User: The target is a putative pre-16S rRNA nuclease from an Acidimicrobiaceae bacterium.

Target sequence: MRTVALDMGDKRIGIAVSDSNGLLAVPSRVFKRGSDRLGDLRKLASELAEYDAMTVVVGLPLSLSGEIGPKAMMVLEEIELLRAELPNLAVVTHDERMSTISASRALFDAGRSSRSLRQVVDASSAAIILQSWLDANRN

Starting binder: LLEEVRQFLRFFFGEGRRPSPSLKHILVQALKMFIEEVGVDPDDIERLVEEDVDDEDFKRRFRRALQ

Here is the predicted structure of the unmutated complex.
């Protein structure tokens, strides 16, 4: 069974998927947000269903102190909307305070980055989130 | 665009950083995305890897992934 991870950015959502053995994360694609938040989340839910996944890991952008800020609140709201669209899919969070993810996002989210770079970075960030979760939940 | 790919590689491999095997796997897939989704010339990516990455395991992984 596959696990999918989401990096829920303001403009784009990075998507990564586990390999067939559930051991290695692979960057997959980027979902570009529009102006219709609920419509975007319904389309995203439809795409997630096509991965045949049992679990979706969502990066939670906590503050460095571990507090839930405005961005983390927005992500939690979107998780509830996704759960409503996919009630049988387990949606879990993963703390993004790990230095690799935080530093990568800060470096490559600067307004000088090309669209092409941001696409790869966003999908790769989702893969890093997924890999961290897979490593922590290995039995 | 190639300079941006160079900066991407230097972020993960620069200043004595040694990515884990699983991170190296992700980075290989990211380079493949630059080639396949973005359209960067594979030869240009190969040159960047040889020039900027001092990690023979990563170079081996990348060459294998291109086959």
């Amino acid at each position: 069974m596959r696990t999918v991870a989401l990096d829920m950015g303001d403009k784009r959502i990075g998507i990564a998927v586990s390999d067939s053995n559930g051991l290695l994360a692979v960057p997959s694609r980027v979902f570009k947000r529009g102006s219709d938040r609920l419509g975007d989340l319904r389309k995203l839910a439809s795409e997630l269903a096509e991965y045949d996944a049992m679990t979706v890991v969502v990066g939670l952008p906590l503050s460095l102190s571990g507090e839930i800020g405005p961005k983390a609140m927005m992500v939690l709201e979107e998780i509830e909307l996704l759960r409503a669209e996919l009630p049988n899919l387990a949606v879990v969070t993963h703390d993004e305070r790990m230095s690799t993810i935080s530093a990568s996002r800060a470096l490559f989210d600067a307004g000088r980055s090309s669209r092409s770079l941001r696409q790869v970075v966003d999908a790769s960030s989702a893969a890093i989130i997924l890999q961290s979760w897979l490593d922590a939940n290995r039995n | 665009l190639l300079e941006e790919v160079r900066q991407f590689l230097r972020f993960f491999f620069g200043e004595g950083r040694r990515p884990s095997p699983s991170l190296k796997h992700i980075l290989v897939q990211a380079l493949k995305m630059f080639i396949e989704e973005v359209g960067v010339d594979p030869d240009d990516i190969e040159r960047l890897v040889e020039e900027d990455v001092d990690d023979e395991d990563f170079k081996r992984r990348f060459r294998r992934a291109l086959q």

Advisor: Every structure and effect described here comes from computer prediction, with nothing measured.

User: Is it correct to say that Q29N+A30S+F34M outperforms the starting binder?

Advisor: Correct, it is predicted to bind better, and it becomes the reference. On binder helix 2, A30 only grazes the target, whereas S30 adds a small hydroxyl that hydrogen-bonds to target S124. N29 still lies against target V26 and P27, and M34 keeps the hydrophobic contact with target L117 and V120. The new bond is a plausible cause, though the swaps share the credit.

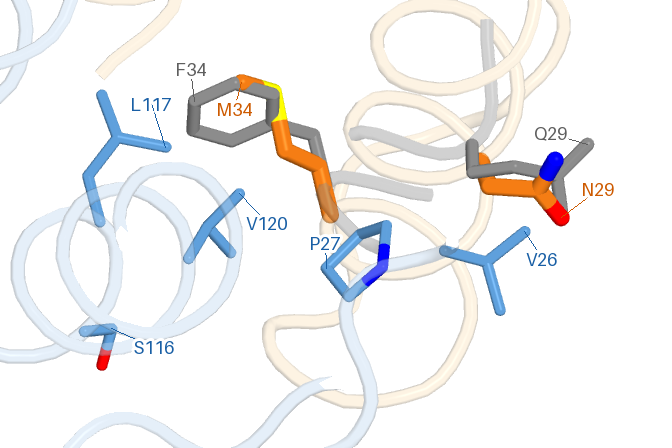
F34M and Q29N near target V26, P27, L117 and V120, with old side chains gray, new ones orange and target residues blue. Dashes in these pictures mark polar contacts in a single prediction; the description keeps to bonds found in a majority of the models.

User: Does E4D+F11Y+I26A make the association less stable?

Advisor: Yes, it is predicted to be far less stable, with no reliable binding pose. In the reference, E4 on helix 1 hydrogen-bonds to target S114, F11 touches target A103 and A106, and I26 rests on target A127, I128 and Q131. Aspartate shortens the reach, tyrosine adds a polar group and alanine removes hydrophobic bulk, so any could contribute.

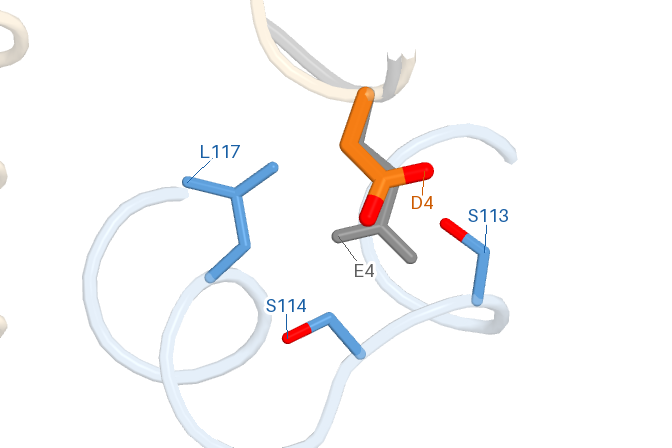
E4D laid onto the reference pose, beside target S113, S114 and L117.

User: Which binds more strongly, F11W+L23W or the reference?

Advisor: The reference is predicted to bind more strongly. W11 shifts from the target's two alanines to its S104, L107 and I128, while W23 loses leucine's contact with I128 and only brushes target T100. The large rings may fit poorly together here.

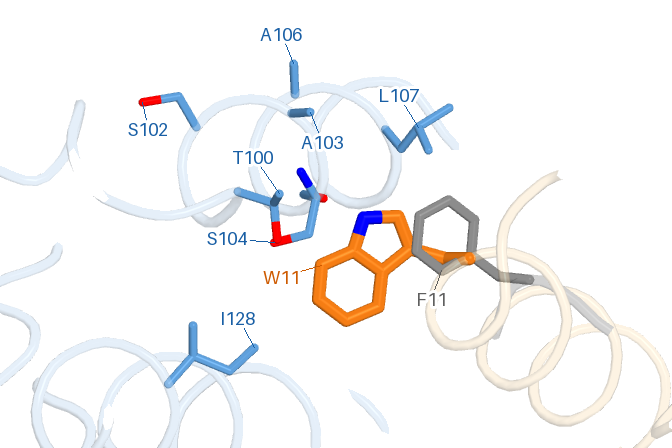
F11W among target A103, S104, A106, L107 and I128.

User: If we make N29E+S30G+M34L, do we lose affinity?

Advisor: Yes, predicted affinity falls. Glycine cannot hydrogen-bond to target S124 as serine does, and it tends to weaken helices. L34 keeps target V120 but loses L117, while E29 retains asparagine's contacts and adds a charge. The lost bond and thinner packing are likely contributors.

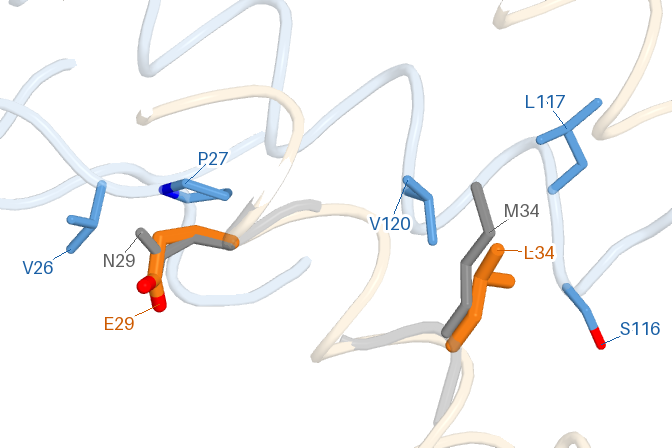
N29E and M34L near target V26, P27, L117 and V120.

User: Would skipping E4H+F8G+I26W mean missing a better binder?

Advisor: No, predicted binding declines sharply, and the model cannot place the binder with confidence. H4 replaces the glutamate that bonds to target S114, and W26 may be too bulky for isoleucine's place against target A127 and I128. F8 has no consistent target contact in this reference, but glycine could destabilize helix 1.

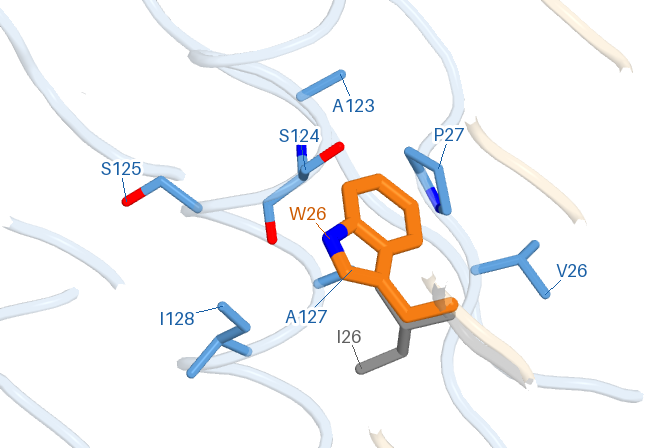
I26W laid onto the reference pose, near target P27, S124, A127 and I128.

User: Is it fair to say that M33N+V38P outperforms the reference?

Advisor: No, it is predicted to underperform by a wide margin. M33 stretches across target Q119, V120 and A123, whereas the short, polar N33 only skims target P27 and S28. P38 loses valine's contact with target S116 and may distort helix 2. This end of the helix seems to need its hydrophobic packing.

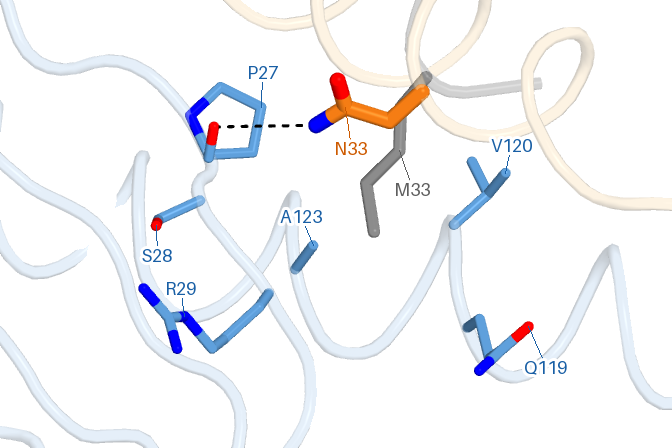
M33N near target P27, S28, Q119, V120 and A123.

User: Does S30G+K59R destabilize the association?

Advisor: Yes, the modelled association becomes less stable. G30 again loses the hydrogen bond to target S124, and new contacts from binder L1, F8 and F11 do not compensate. Position 59, on helix 4, has no steady target contact as either residue, which makes S30G the likelier cause.

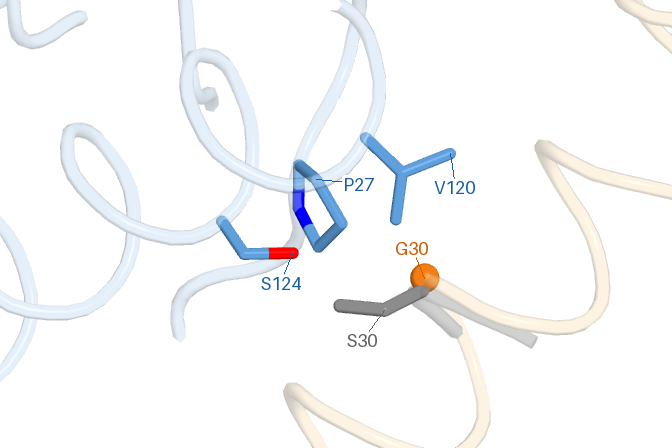
S30G beside target P27, V120 and S124.

User: How does F12R+N29E+E46R rank against the reference?

Advisor: The reference comes out stronger in the prediction. R12 brings a charge to the edge of target S104 and I128, where F12 has no steady contact. E29 still meets target V26 and P27, and position 46 on helix 3 makes no lasting contact either way. Binder M33 loses target Q119, but the contacts offer little explanation.

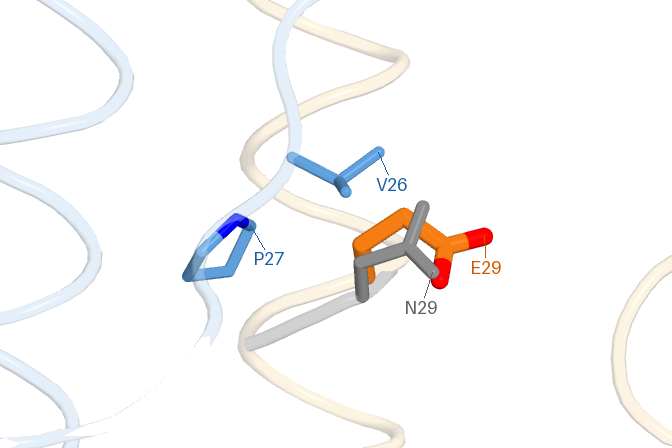
N29E beside target V26 and P27.

User: Do we lose affinity with S22H+L23E+H25D?

Advisor: Yes, predicted affinity falls steeply. H22 adds hydrogen bonds to target Q131 and D135, but E23 slips from target I128, and D25 gives up histidine's packing on target L24 and V26. Binder N29 loses its contacts too. Placing carboxylates beside hydrophobic side chains probably costs more than the new bonds return.

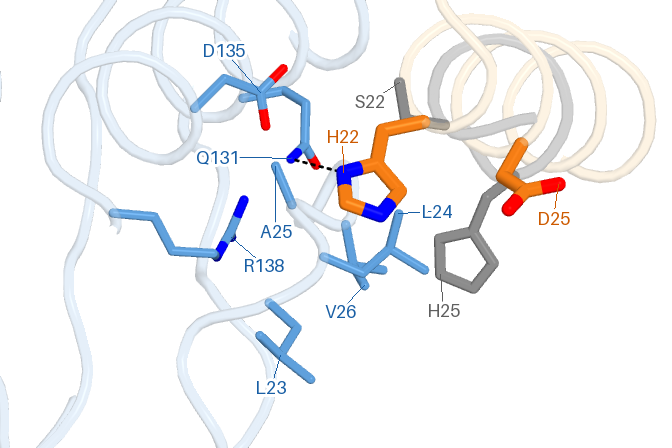
S22H and H25D near target L24, V26, Q131 and D135.

User: If I leave out F11Y+I26P+M33F, do I miss a better binder?

Advisor: No, it is predicted to bind far worse, with no dependable pose. Proline could bend helix 2 where I26 meets target A127 and I128. A rigid ring replaces flexible M33 over target V120 and A123, and Y11 adds a hydroxyl where F11 meets the target's alanines. Their effects cannot be separated.

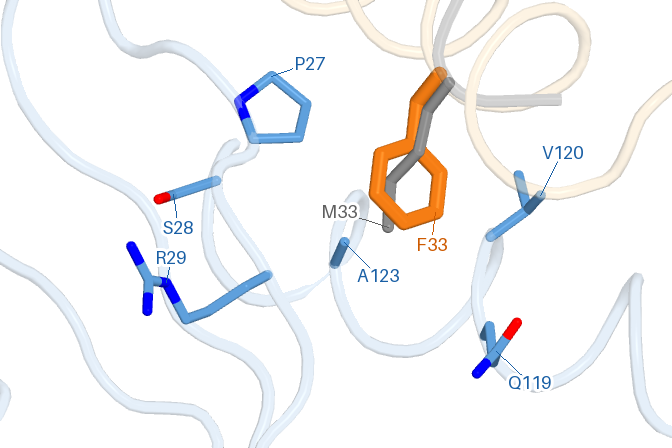
M33F near target P27, Q119, V120 and A123.

User: Is it correct that L23F+I26K+S30A beats the reference?

Advisor: No, it underperforms heavily in the prediction, and again no trustworthy pose emerges. K26 puts a charge at the largely hydrophobic site by target A127 and I128, F23 enlarges another contact with I128, and A30 cannot bond to target S124. The starting binder docks with A30, which points toward the other swaps.

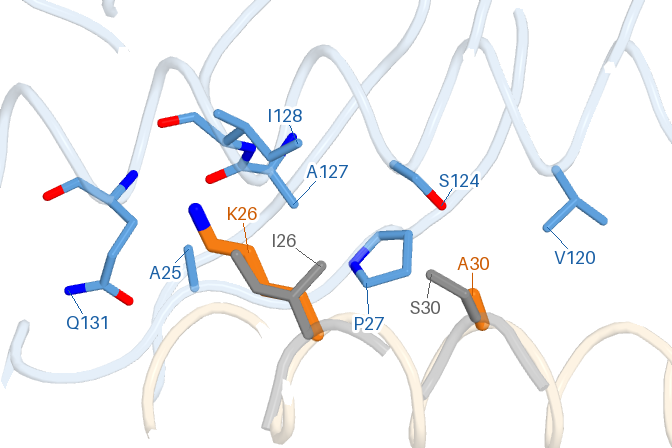
I26K and S30A laid onto the reference pose, near target S124, A127, I128 and Q131.

User: Does F11P+E37Q make the association less stable?

Advisor: No, it is predicted to become more stable, and this variant is the new reference. E37 hardly reaches target Q119, while Q37 hydrogen-bonds to the backbone of target S28, plausibly because its amide can donate a bond. P11 keeps target A106 but loses A103. Binder E4 trades its backbone bond with target S114 for a bond to S116, and binder V38 moves onto target L117 and Q119. Neither swap is tested alone.

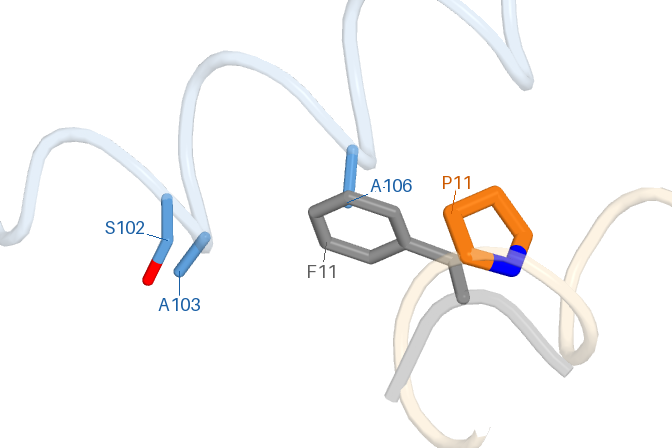
F11P beside target S102, A103 and A106.

User: Rank E4L+P11L+L23I against the reference: which binds more strongly?

Advisor: The reference does, according to the model. L4 still touches target L117 but cannot make glutamate's hydrogen bond to S116. I23, branched closer to the backbone than leucine, loosens the contact with target I128. L11 moves from target A106 to L107 and A110, apparently without offsetting those losses.

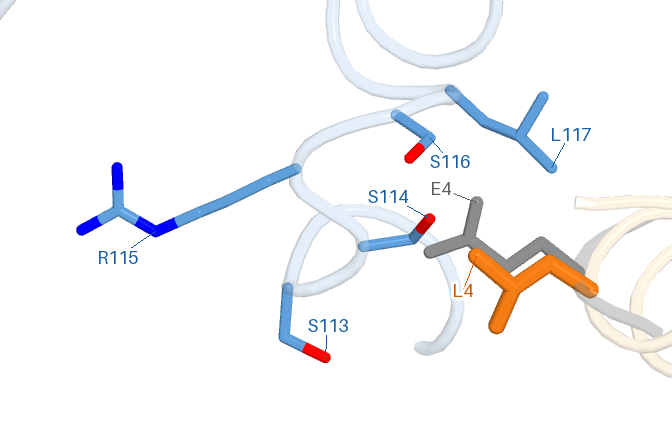
E4L beside target S114, S116 and L117.

User: If we make F8H+S30I+Q37R, does affinity drop?

Advisor: Yes, predicted affinity drops greatly, and the pose becomes uncertain. F8 now sits against target L107, V120 and V121, a nonpolar patch that probably suits histidine less well. I30 removes the hydroxyl that bonds to target S124 and may crowd it, while R37 replaces the amide that bonds to target S28.

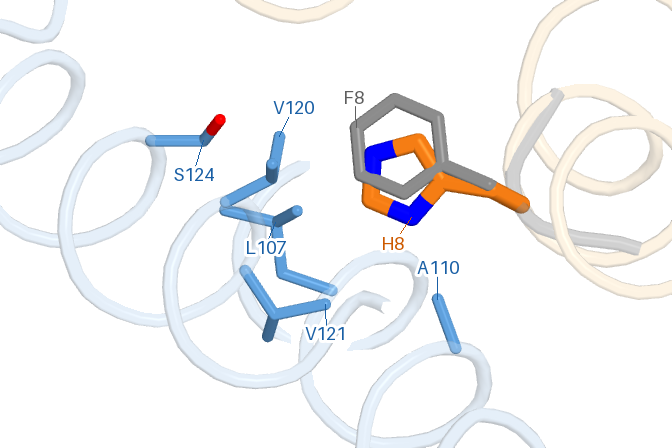
F8H laid onto the reference pose, among target L107, V120 and V121.

User: Would dropping P11M+H25F mean missing a better binder?

Advisor: No, predicted binding declines. F25 covers target L24 and V26 as histidine does, but M11 leaves target A106 and only grazes L107 and F108. Binder F8, F12 and V38 also lose contacts, so the longer side chain at 11 may unsettle the surrounding fit.

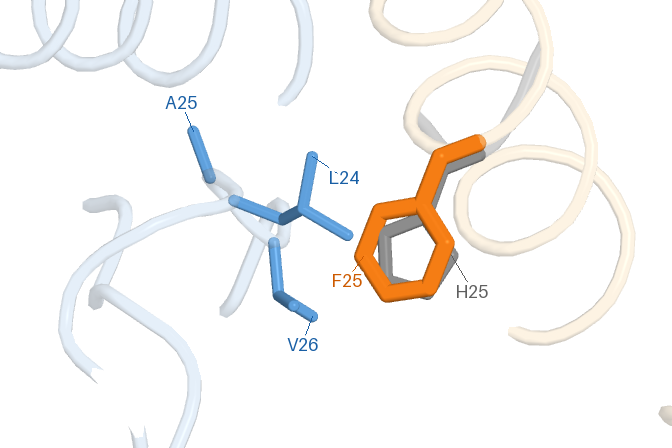
H25F beside target L24, A25 and V26.

User: Is it correct to say that S22V+F62L outperforms the reference?

Advisor: Correct, it is predicted to bind better and takes over as the reference. V22 keeps serine's contact with target Q131 and adds a hydrophobic one with target L24, while binder M33 gains target S28. Position 62, on helix 4, has no steady target contact. Valine is thus the more direct explanation, though L62 could act through the binder's fold.

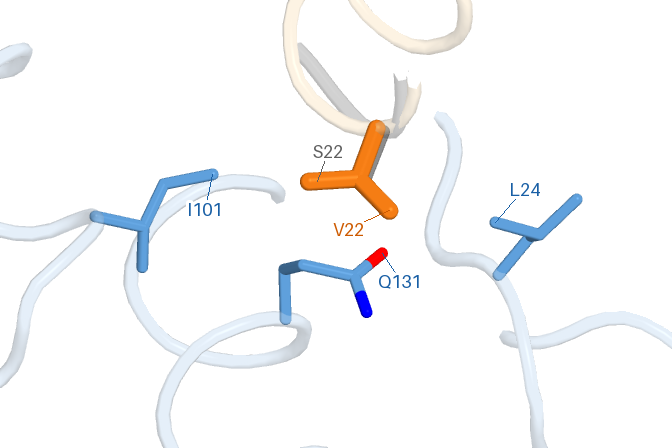
S22V near target L24, I101 and Q131.

User: Does F12L+M34L make the association less stable?

Advisor: Yes, the modelled association is much less stable. Both leucines keep their predecessors' partners: target L107 and F108 for position 12, and L117 and V120 for 34. Elsewhere, binder E4 loses its bond to target S116, F8 loses target V120, and V38 loses target L117. A change in side-chain shape may shift the fit, but the contacts only partly explain so large a fall.

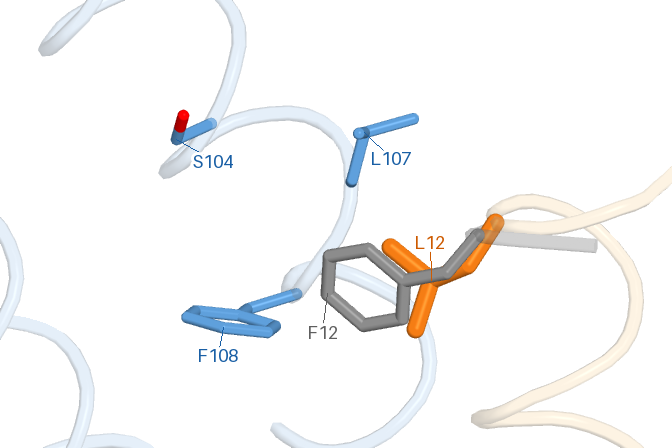
F12L beside target S104, L107 and F108.

User: Which design is best overall, and what does this target want?

Advisor: The best carries Q29N+A30S+F34M, F11P+E37Q and S22V+F62L. It is predicted to bind far better than the start, with a confidently modelled interface.

Final binder: LLEEVRQFLRPFFGEGRRPSPVLKHILVNSLKMMIEQVGVDPDDIERLVEEDVDDEDFKRRLRRALQ

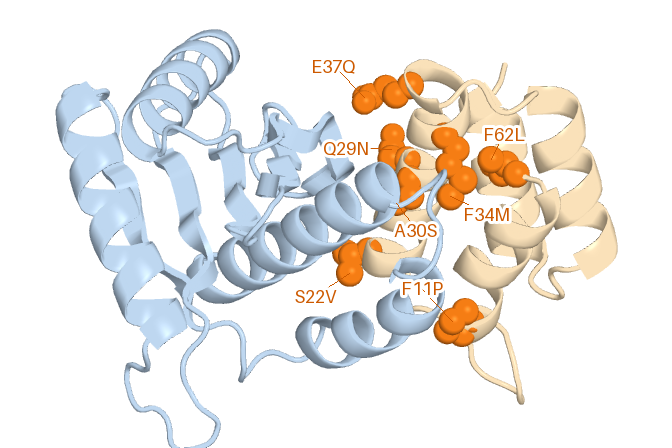
The final complex, with the target pale blue, the binder pale orange and side chains that differ from the start as orange spheres.

The predictions favor hydrophobic packing from the binder's first two helices. On helix 1, F8 and F12 cover target L107, F108, V120 and V121, beside a compact P11. On helix 2, V22 and H25 meet target L24, I26 rests on target A127 and I128, and N29 lies against target V26 and P27. Flexible M33 and M34, with V38, cover the target's surface from L117 to A123.

They also favor a few well-placed polar groups: binder E4 for target S114 and S116, a small hydroxyl at binder 30 for target S124, and an amide at binder 37 for the backbone of target S28.

They disfavor replacing binder I26, since every variant that does so loses its pose. They also argue against replacing L23, putting acids at 23 and 25, or using glycine at 30, a short polar residue at 33 or leucine at 34. Because all swaps come in combinations, these single-position preferences remain inferences.